A tyrosine on a loop beside a run of β-strands marked this site on a DUF4840 domain-containing protein from Bacteroides. The strands offered a mixture of charged and nonpolar side chains, and the binder, a 67-residue minibinder, met the site with two helices and the loop between them.

Target sequence: MLLSLCCFMSCNKDEDLFSRDEIQRFLFNMKDDYYGTVEVICRKDSLTLDTLKTVARSRDSLMFIMPLEPIAKMVSDKSVAQRLCDIGEITVTAGYEFLNATGETYTNFRLYPEDAIIYGGLGAPPTIRIVFSSLYDGRYEYYNQKNYISFNIAPAELWVNGEKYETFQVPYADKIVYHFEGETK

Starting binder: MSEERRKELEEILKVIEKGLEEVDKLISASPTRPSDPEGSKAQRHAYYEEYADLLDAYKEVMELLKQ

Structure prediction before any mutation:
């Protein structure tokens, strides 16, 4: 038993659907590297659907390699869009909130992505920060002797040098949704 | 435009906004898993299309409100 109990409160503040031991088992079962594709839906003039190869990794949190070109298409500032394309991709880290489980072979969870930051430098373009929606879910399943994960992540806001430049969710703006599906090797 | 017409358009806008919120919940809850029925991807794509249709309607009403 941990004598320092701060983790109990941070992970399960409202209604504890799962014991701490159950949550640790979910994290252990999901612990893997996942290879797959992300399907990106976005709307500006017309609905578009891009499919790109990428990866995710689950440990205590989710890490997702997110391609930036779909966001660049939605940005009105050409220099910001070009910088996103030049960077190409970024790692997004997200915490889990477990919503449902069936034994040890299936979990349903909500993701809480951290802001993604592309730092500017001396003589470089400005710092870009991407804020995500926390209302999007994922699923883990052990099936046919493999681990599978799928989840949705949606950019909500783009900030440039501490000032908001674009909003993708509020109110009723054009939407960007990343839908990842992956499996272990 | 009349105050009554403006109020009617604003009520229509509220209905569309609620539809957008409900479809967004369906999109959020629709990650697939390998054991899902084969139609699950098509249904997810249908939710994307419904959202786009509602957003078009939203933009049309917003444009009318500018008049």

All structures and outcomes were computed rather than measured, with the effect of each swap inferred from a predicted complex. Every mutant was made from the best binder up to that point, called the reference, and compared with it.

Thr32→Glu changed a binder loop residue that hydrogen-bonded to the target's Glu181 and, through its backbone, to Ser150. Against the target, the swap was predicted to make a far worse binder. The mutant could not be placed reliably on the site, plausibly because its new carboxylate was repelled by Glu181.

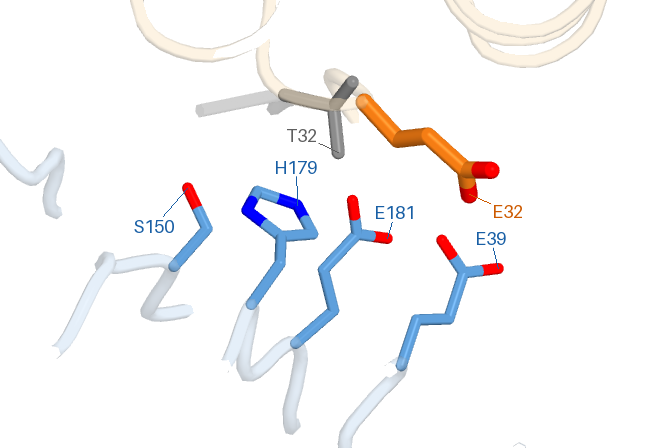
Thr32→Glu, with the old side chain in gray, the new one in orange, and the target's Glu39, Ser150, His179 and Glu181 in blue. Only one of the repeated predictions is pictured each time, with dashes for its possible hydrogen bonds; the discussion ignores those that don't recur across predictions.

Glu21→Tyr + Glu49→Ala replaced a glutamate on each helix, neither in steady contact with the target. The modelled complex was likely tighter than with the reference, and both swaps were carried forward. Ala49 rested against the target's Lys44 and Tyr21 grazed its Val170, while the binder's Leu20 and Asp24 gained packing nearby. Better nonpolar contact may have helped, but the pair did not reveal which swap mattered.

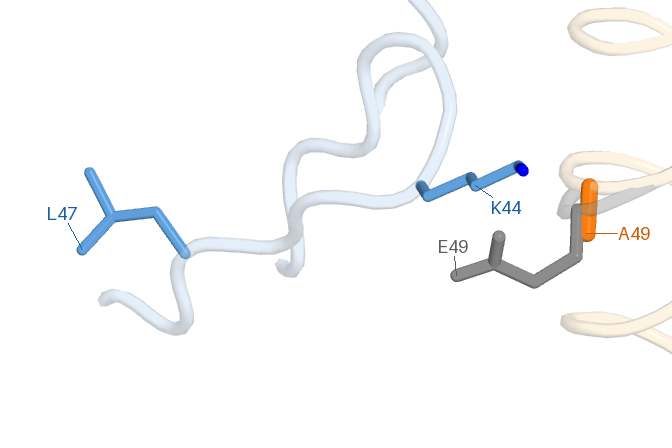
Glu49→Ala beside the target's Lys44 and Leu47.

Tyr48→Met + Asp56→Thr altered the second helix, where the tyrosine lay on the target's Ile41 and Val177 and the aspartate formed a salt bridge with its Arg43. If tested, this mutant was expected to come out far behind the reference. No dependable bound arrangement emerged, so the contacts could not explain the loss or assign it to either swap.

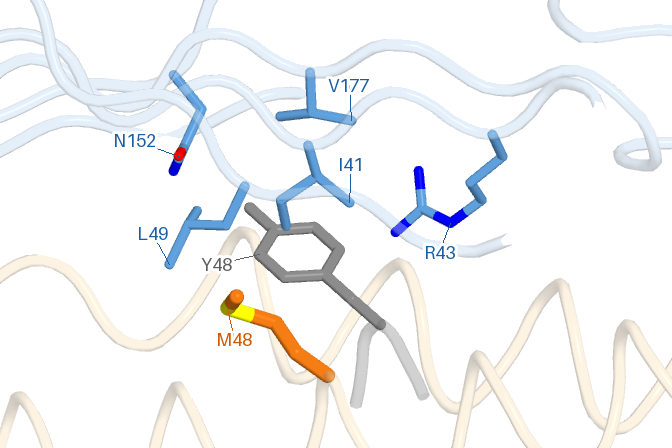
Tyr48→Met among the target's Ile41, Arg43, Leu49, Asn152 and Val177.

Asp24→Glu lengthened a first-helix residue that hydrogen-bonded to the target's Tyr136, formed a salt bridge with Lys175 and touched Val170. Carrying it, the binder formed a weaker predicted interaction than the reference did. Glu24 kept the hydrogen bond and the bridge but left Val170, and the binder's Leu20, Tyr48 and Ala49 each lost packing. Accommodating the extra methylene probably shifted the binder on the site.

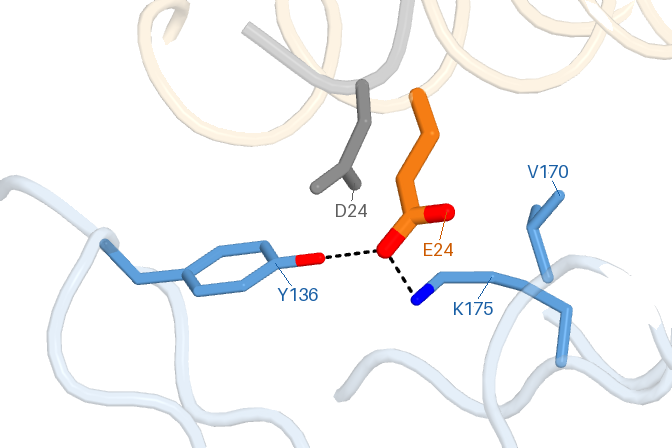
Asp24→Glu with the target's Tyr136, Val170 and Lys175.

Asp24→Gln + Ala49→Glu made that same aspartate a longer, neutral amide and restored glutamate where alanine had met the target's Lys44. The mutant was predicted to bind far less avidly than the reference. Its position on the target was uncertain. Losing the charge that paired with the target's Lys175 was a plausible cause, although the swaps were not separated here.

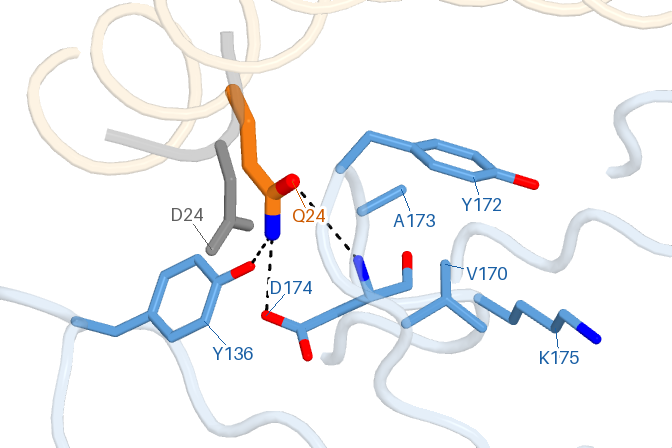
Asp24→Gln near the target's Tyr136, Val170, Asp174 and Lys175.

Ser28→Gly removed a first-helix side chain that hydrogen-bonded to the backbone of the target's Leu135 and leaned on Tyr136. As a result, predicted affinity was gained, and this mutant became the reference. Gly28 kept the backbone-to-backbone hydrogen bond with the target's Asp137, while the binder's Asp24 and Ile27 settled onto Tyr136 and its Pro31 onto Asp137. A closer approach to this target loop seemed worth more than the serine's hydrogen bond.

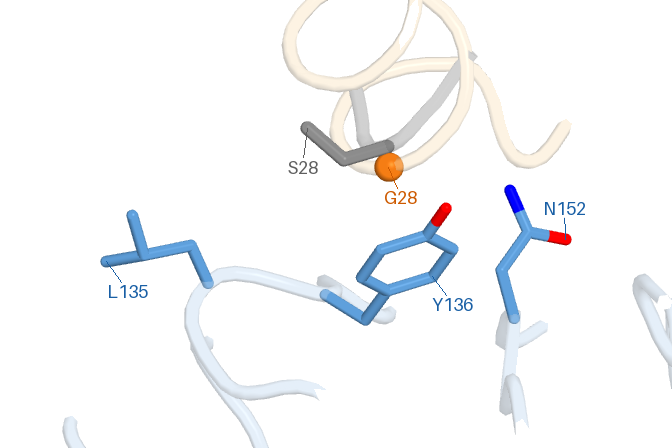
Ser28→Gly next to the target's Leu135, Tyr136 and Asn152.

Asp56→Glu extended the acid that paired with the target's Arg43. The swap made for an essentially unchanged binder in the prediction and was not kept. Glu56 found no lasting partner, which suggested that this salt bridge contributed little, as is common for ion pairs exposed to water.

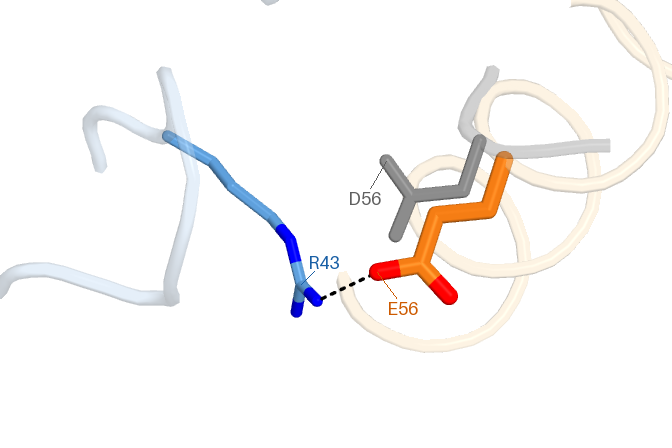
Asp56→Glu and the target's Arg43.

Arg44→Asp reversed the charge of a second-helix residue that formed a salt bridge with the target's Glu39 and lay against His179. The modelled complex was likely far looser than with the reference. No trustworthy placement was obtained. A short acid would presumably both forfeit the arginine's packing and face repulsion from the target's Glu39 and Glu181.

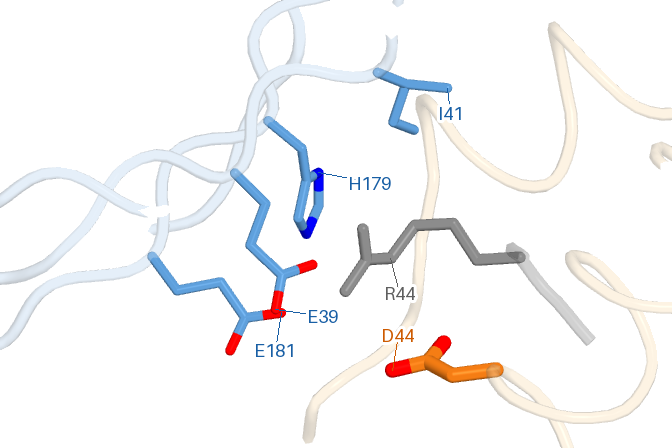
Arg44→Asp with the target's Glu39, Ile41, His179 and Glu181.

Gly28→Ala added a methyl group where the binder's backbone bonded to that of the target's Asp137. In a test, it was expected to finish behind the reference. Ala28 kept the bond and touched the target's Tyr136, but the binder's Asp24 and Ile27 lost their packing on that ring. Like serine, alanine appeared to act as a spacer in this setting.

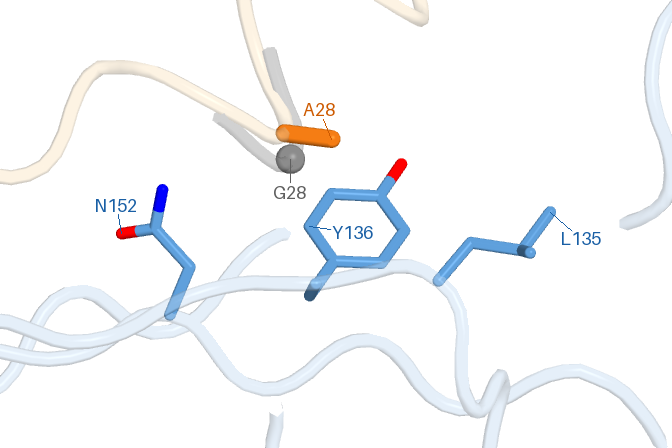
Gly28→Ala beside the target's Leu135, Tyr136 and Asn152.

Arg44→Lys kept the positive charge on the residue facing the target's Glu39 and His179. With lysine there, the computed interaction was far weaker than that of the reference. Lys44 still reached both partners, although the binder's Pro31 and Arg33 slipped from the target's Asn152 and Glu141, respectively. These changes hardly explained so large a loss, but charge alone was evidently insufficient, and arginine's flat guanidinium group may have mattered.

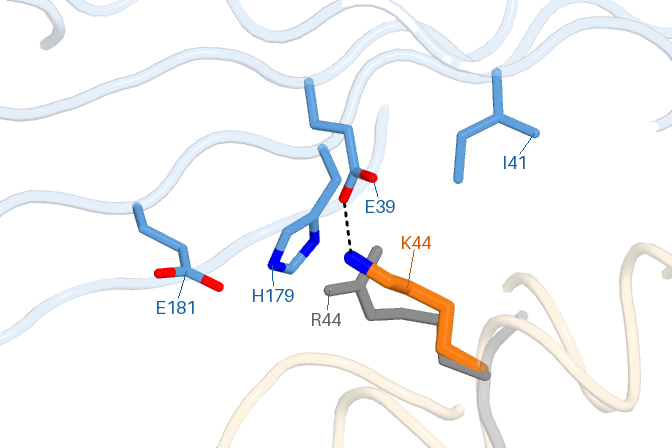
Arg44→Lys among the target's Glu39, Ile41, His179 and Glu181.

Leu20→Tyr put an aromatic ring on the first helix, where leucine touched the target's Val170 and Pro171. The mutant was predicted to bind about as avidly as the reference, so leucine stayed. Tyr20 covered the same residues, while the binder's loop traded some contacts for others. Either side chain apparently supplied enough nonpolar surface for this patch.

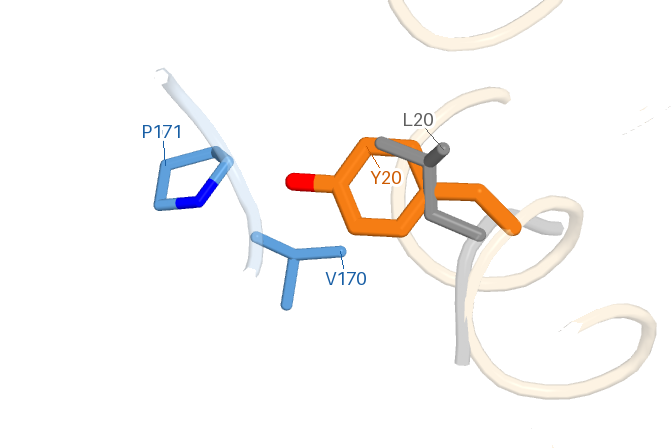
Leu20→Tyr against the target's Val170 and Pro171.

Thr32→Leu + Arg44→Gln changed both the threonine bonded to the target's Ser150 and Glu181 and the arginine engaging its Glu39 and His179. As a result, much predicted affinity was lost. Leu32 kept the backbone bond but merely rested on Glu181. Gln44 only brushed the target's Asn152 and His179, leaving Glu39 to the binder's Lys41. The earlier swaps at position 44 made the missing arginine the likelier cause, without isolating it.

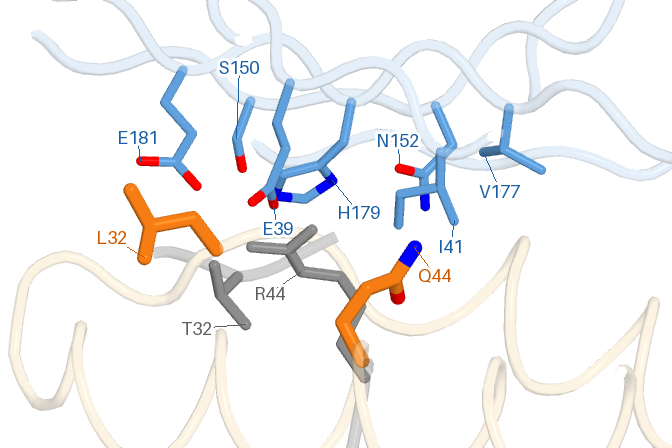
Thr32→Leu + Arg44→Gln near the target's Glu39, Ser150, Asn152, His179 and Glu181.

Ala49→Glu, now alone, replaced the alanine lying against the target's Lys44. It made for a binder predicted to be about unchanged, and alanine was retained. Glu49 touched the same lysine without forming a salt bridge. This tolerance pointed to Glu21→Tyr for the earlier paired gain and to Asp24→Gln for the paired loss, though the reference had changed since then.

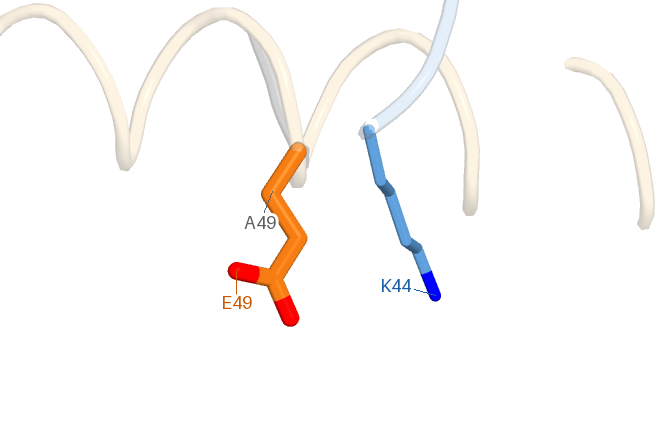
Ala49→Glu next to the target's Lys44.

Leu55→Phe enlarged a second-helix residue that sat on the target's Ala173 and Asp174. The computed complex was likely tighter than with the reference, and the swap was carried forward. Phe55 kept those contacts and also reached the target's Tyr172, while the binder's Tyr51 gained a hydrogen bond to the backbone of Ala173 and its Thr32 gained one to the target's His179. The broad ring probably covered this target loop more fully.

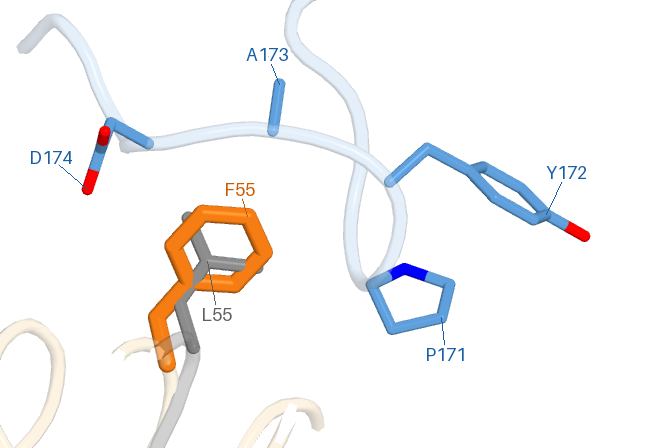
Leu55→Phe with the target's Pro171, Tyr172, Ala173 and Asp174.

Thr32→Phe placed a large nonpolar residue where threonine now hydrogen-bonded to the target's Ser150, His179 and Glu181. If tested, it was expected to come out about level with the reference, and it was not adopted. Phe32 gave up those bonds and lay across Ser150 and Glu181 instead. Packing could apparently stand in for hydrogen bonding here, and there was room for bulk.

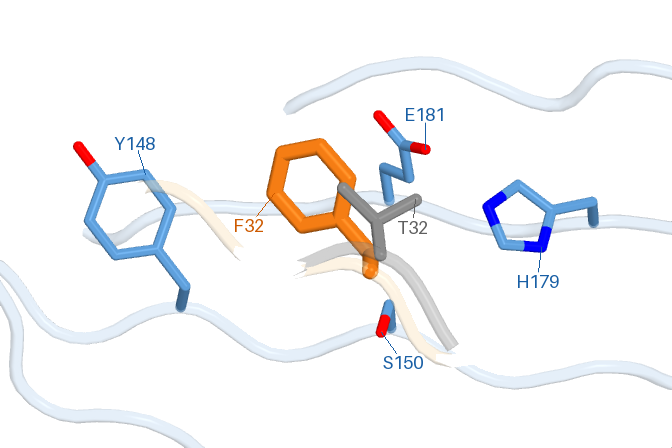
Thr32→Phe among the target's Tyr148, Ser150, His179 and Glu181.

Val15→Ile + Gly28→Ala combined a swap at a first-helix position lacking steady target contact with one at the glycine bonded to the target's Asp137. Carrying both, the binder formed a predicted interaction that roughly matched that of the reference, and neither was kept. Ile15 also found no partner, while Ala28 again touched the target's Tyr136. The binder's Asp24 lost its packing on that ring, but this time Ile27 was spared. Alanine's cost may therefore have depended on the surrounding sequence, which now included Ile15 and Phe55.

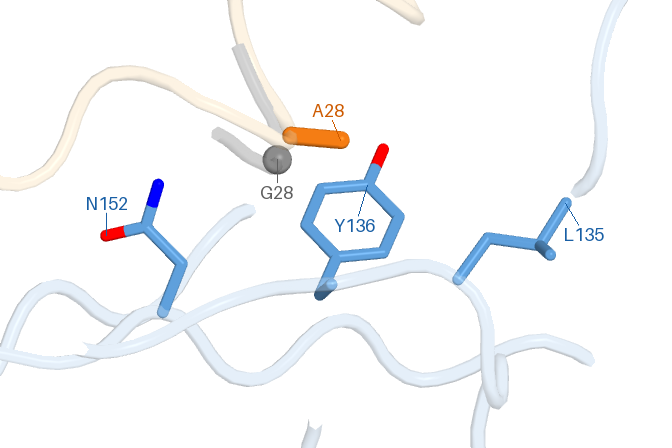
Gly28→Ala, from the paired swap, with the target's Leu135, Tyr136 and Asn152.

Thr32→Asp brought a short acid to the loop position bonded to the target's Ser150, His179 and Glu181. The mutant was predicted to bind less avidly than the reference. Asp32 still bonded to Ser150 and His179 and added a backbone bond to the target's Arg139, but its charge sat close to Glu181. Since glutamate had also done poorly and phenylalanine was tolerated, repulsion fitted the results better than size did.

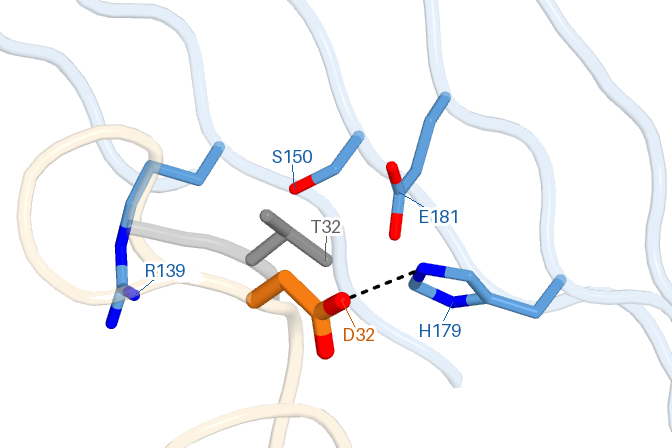
Thr32→Asp beside the target's Arg139, Ser150, His179 and Glu181.

Tyr48→Met, by itself, exchanged the ring lying on the target's Ile41 and Val177 for a flexible thioether chain. Predicted affinity was gained as a result, and the mutant became the reference. Met48 kept both contacts and added the target's Lys175, while the binder's Arg44 gained packing on Ile41 and gave up its salt bridge to the target's Glu39. Methionine may have conformed better to this nonpolar patch. Its earlier poor showing thus probably reflected Asp56→Thr, the combination, or the different reference.

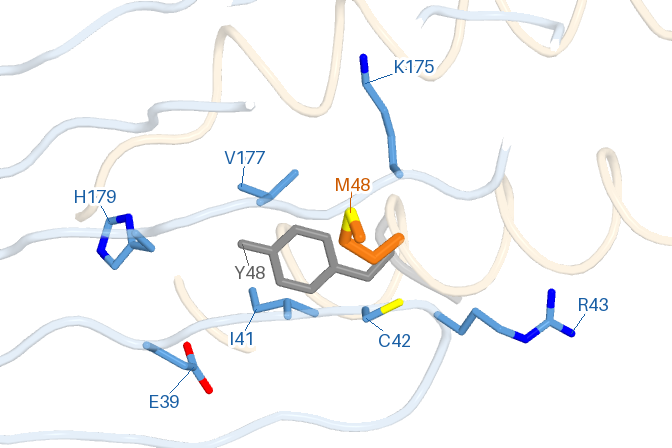
Tyr48→Met with the target's Glu39, Ile41, Lys175, Val177 and His179.

That mutant was the best design overall, and it was predicted to bind far better than the start. It carried Glu21→Tyr + Ser28→Gly + Tyr48→Met + Glu49→Ala + Leu55→Phe.

Final binder: MSEERRKELEEILKVIEKGLYEVDKLIGASPTRPSDPEGSKAQRHAYMAEYADLFDAYKEVMELLKQ

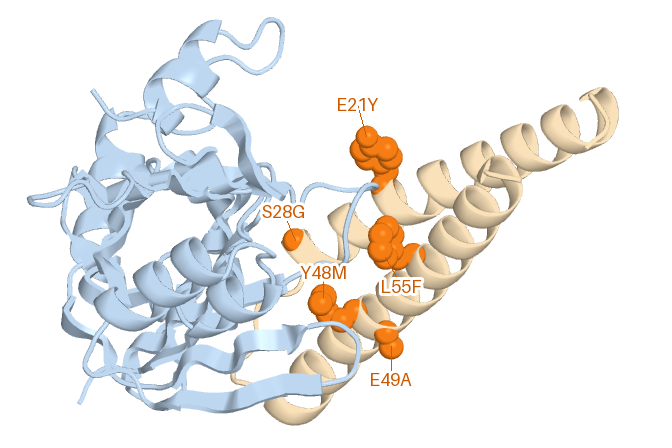
The whole final complex, with the target in pale blue, the binder in pale orange, and the side chains that differ from the start as orange spheres.

On the binder's first helix, the predictions favored a close fit around the target's Tyr136. That meant aspartate at position 24, bonded to the tyrosine and paired with the target's Lys175, and glycine at 28, whose backbone met that of the target's Asp137. Leucine or tyrosine served at binder position 20, and tyrosine at 21 probably helped cover the target's Val170 and Pro171.

On the second helix, they favored arginine at 44 against the target's His179, methionine at 48 over its Ile41 and Val177, and phenylalanine at 55 along its loop from Tyr172 to Asp174. Binder position 49 accepted alanine or glutamate, and 56 accepted either acid. In the connecting loop, binder position 32 did best uncharged, as threonine or phenylalanine, while the binder's Pro31 and Pro34 lay on the target's strands but were never varied.

The predictions argued most clearly against an acid at binder position 32, near the target's Glu181, and against replacing the binder's Arg44, even with lysine. They also disfavored a longer side chain at position 24 and, less consistently, even a small side chain at 28.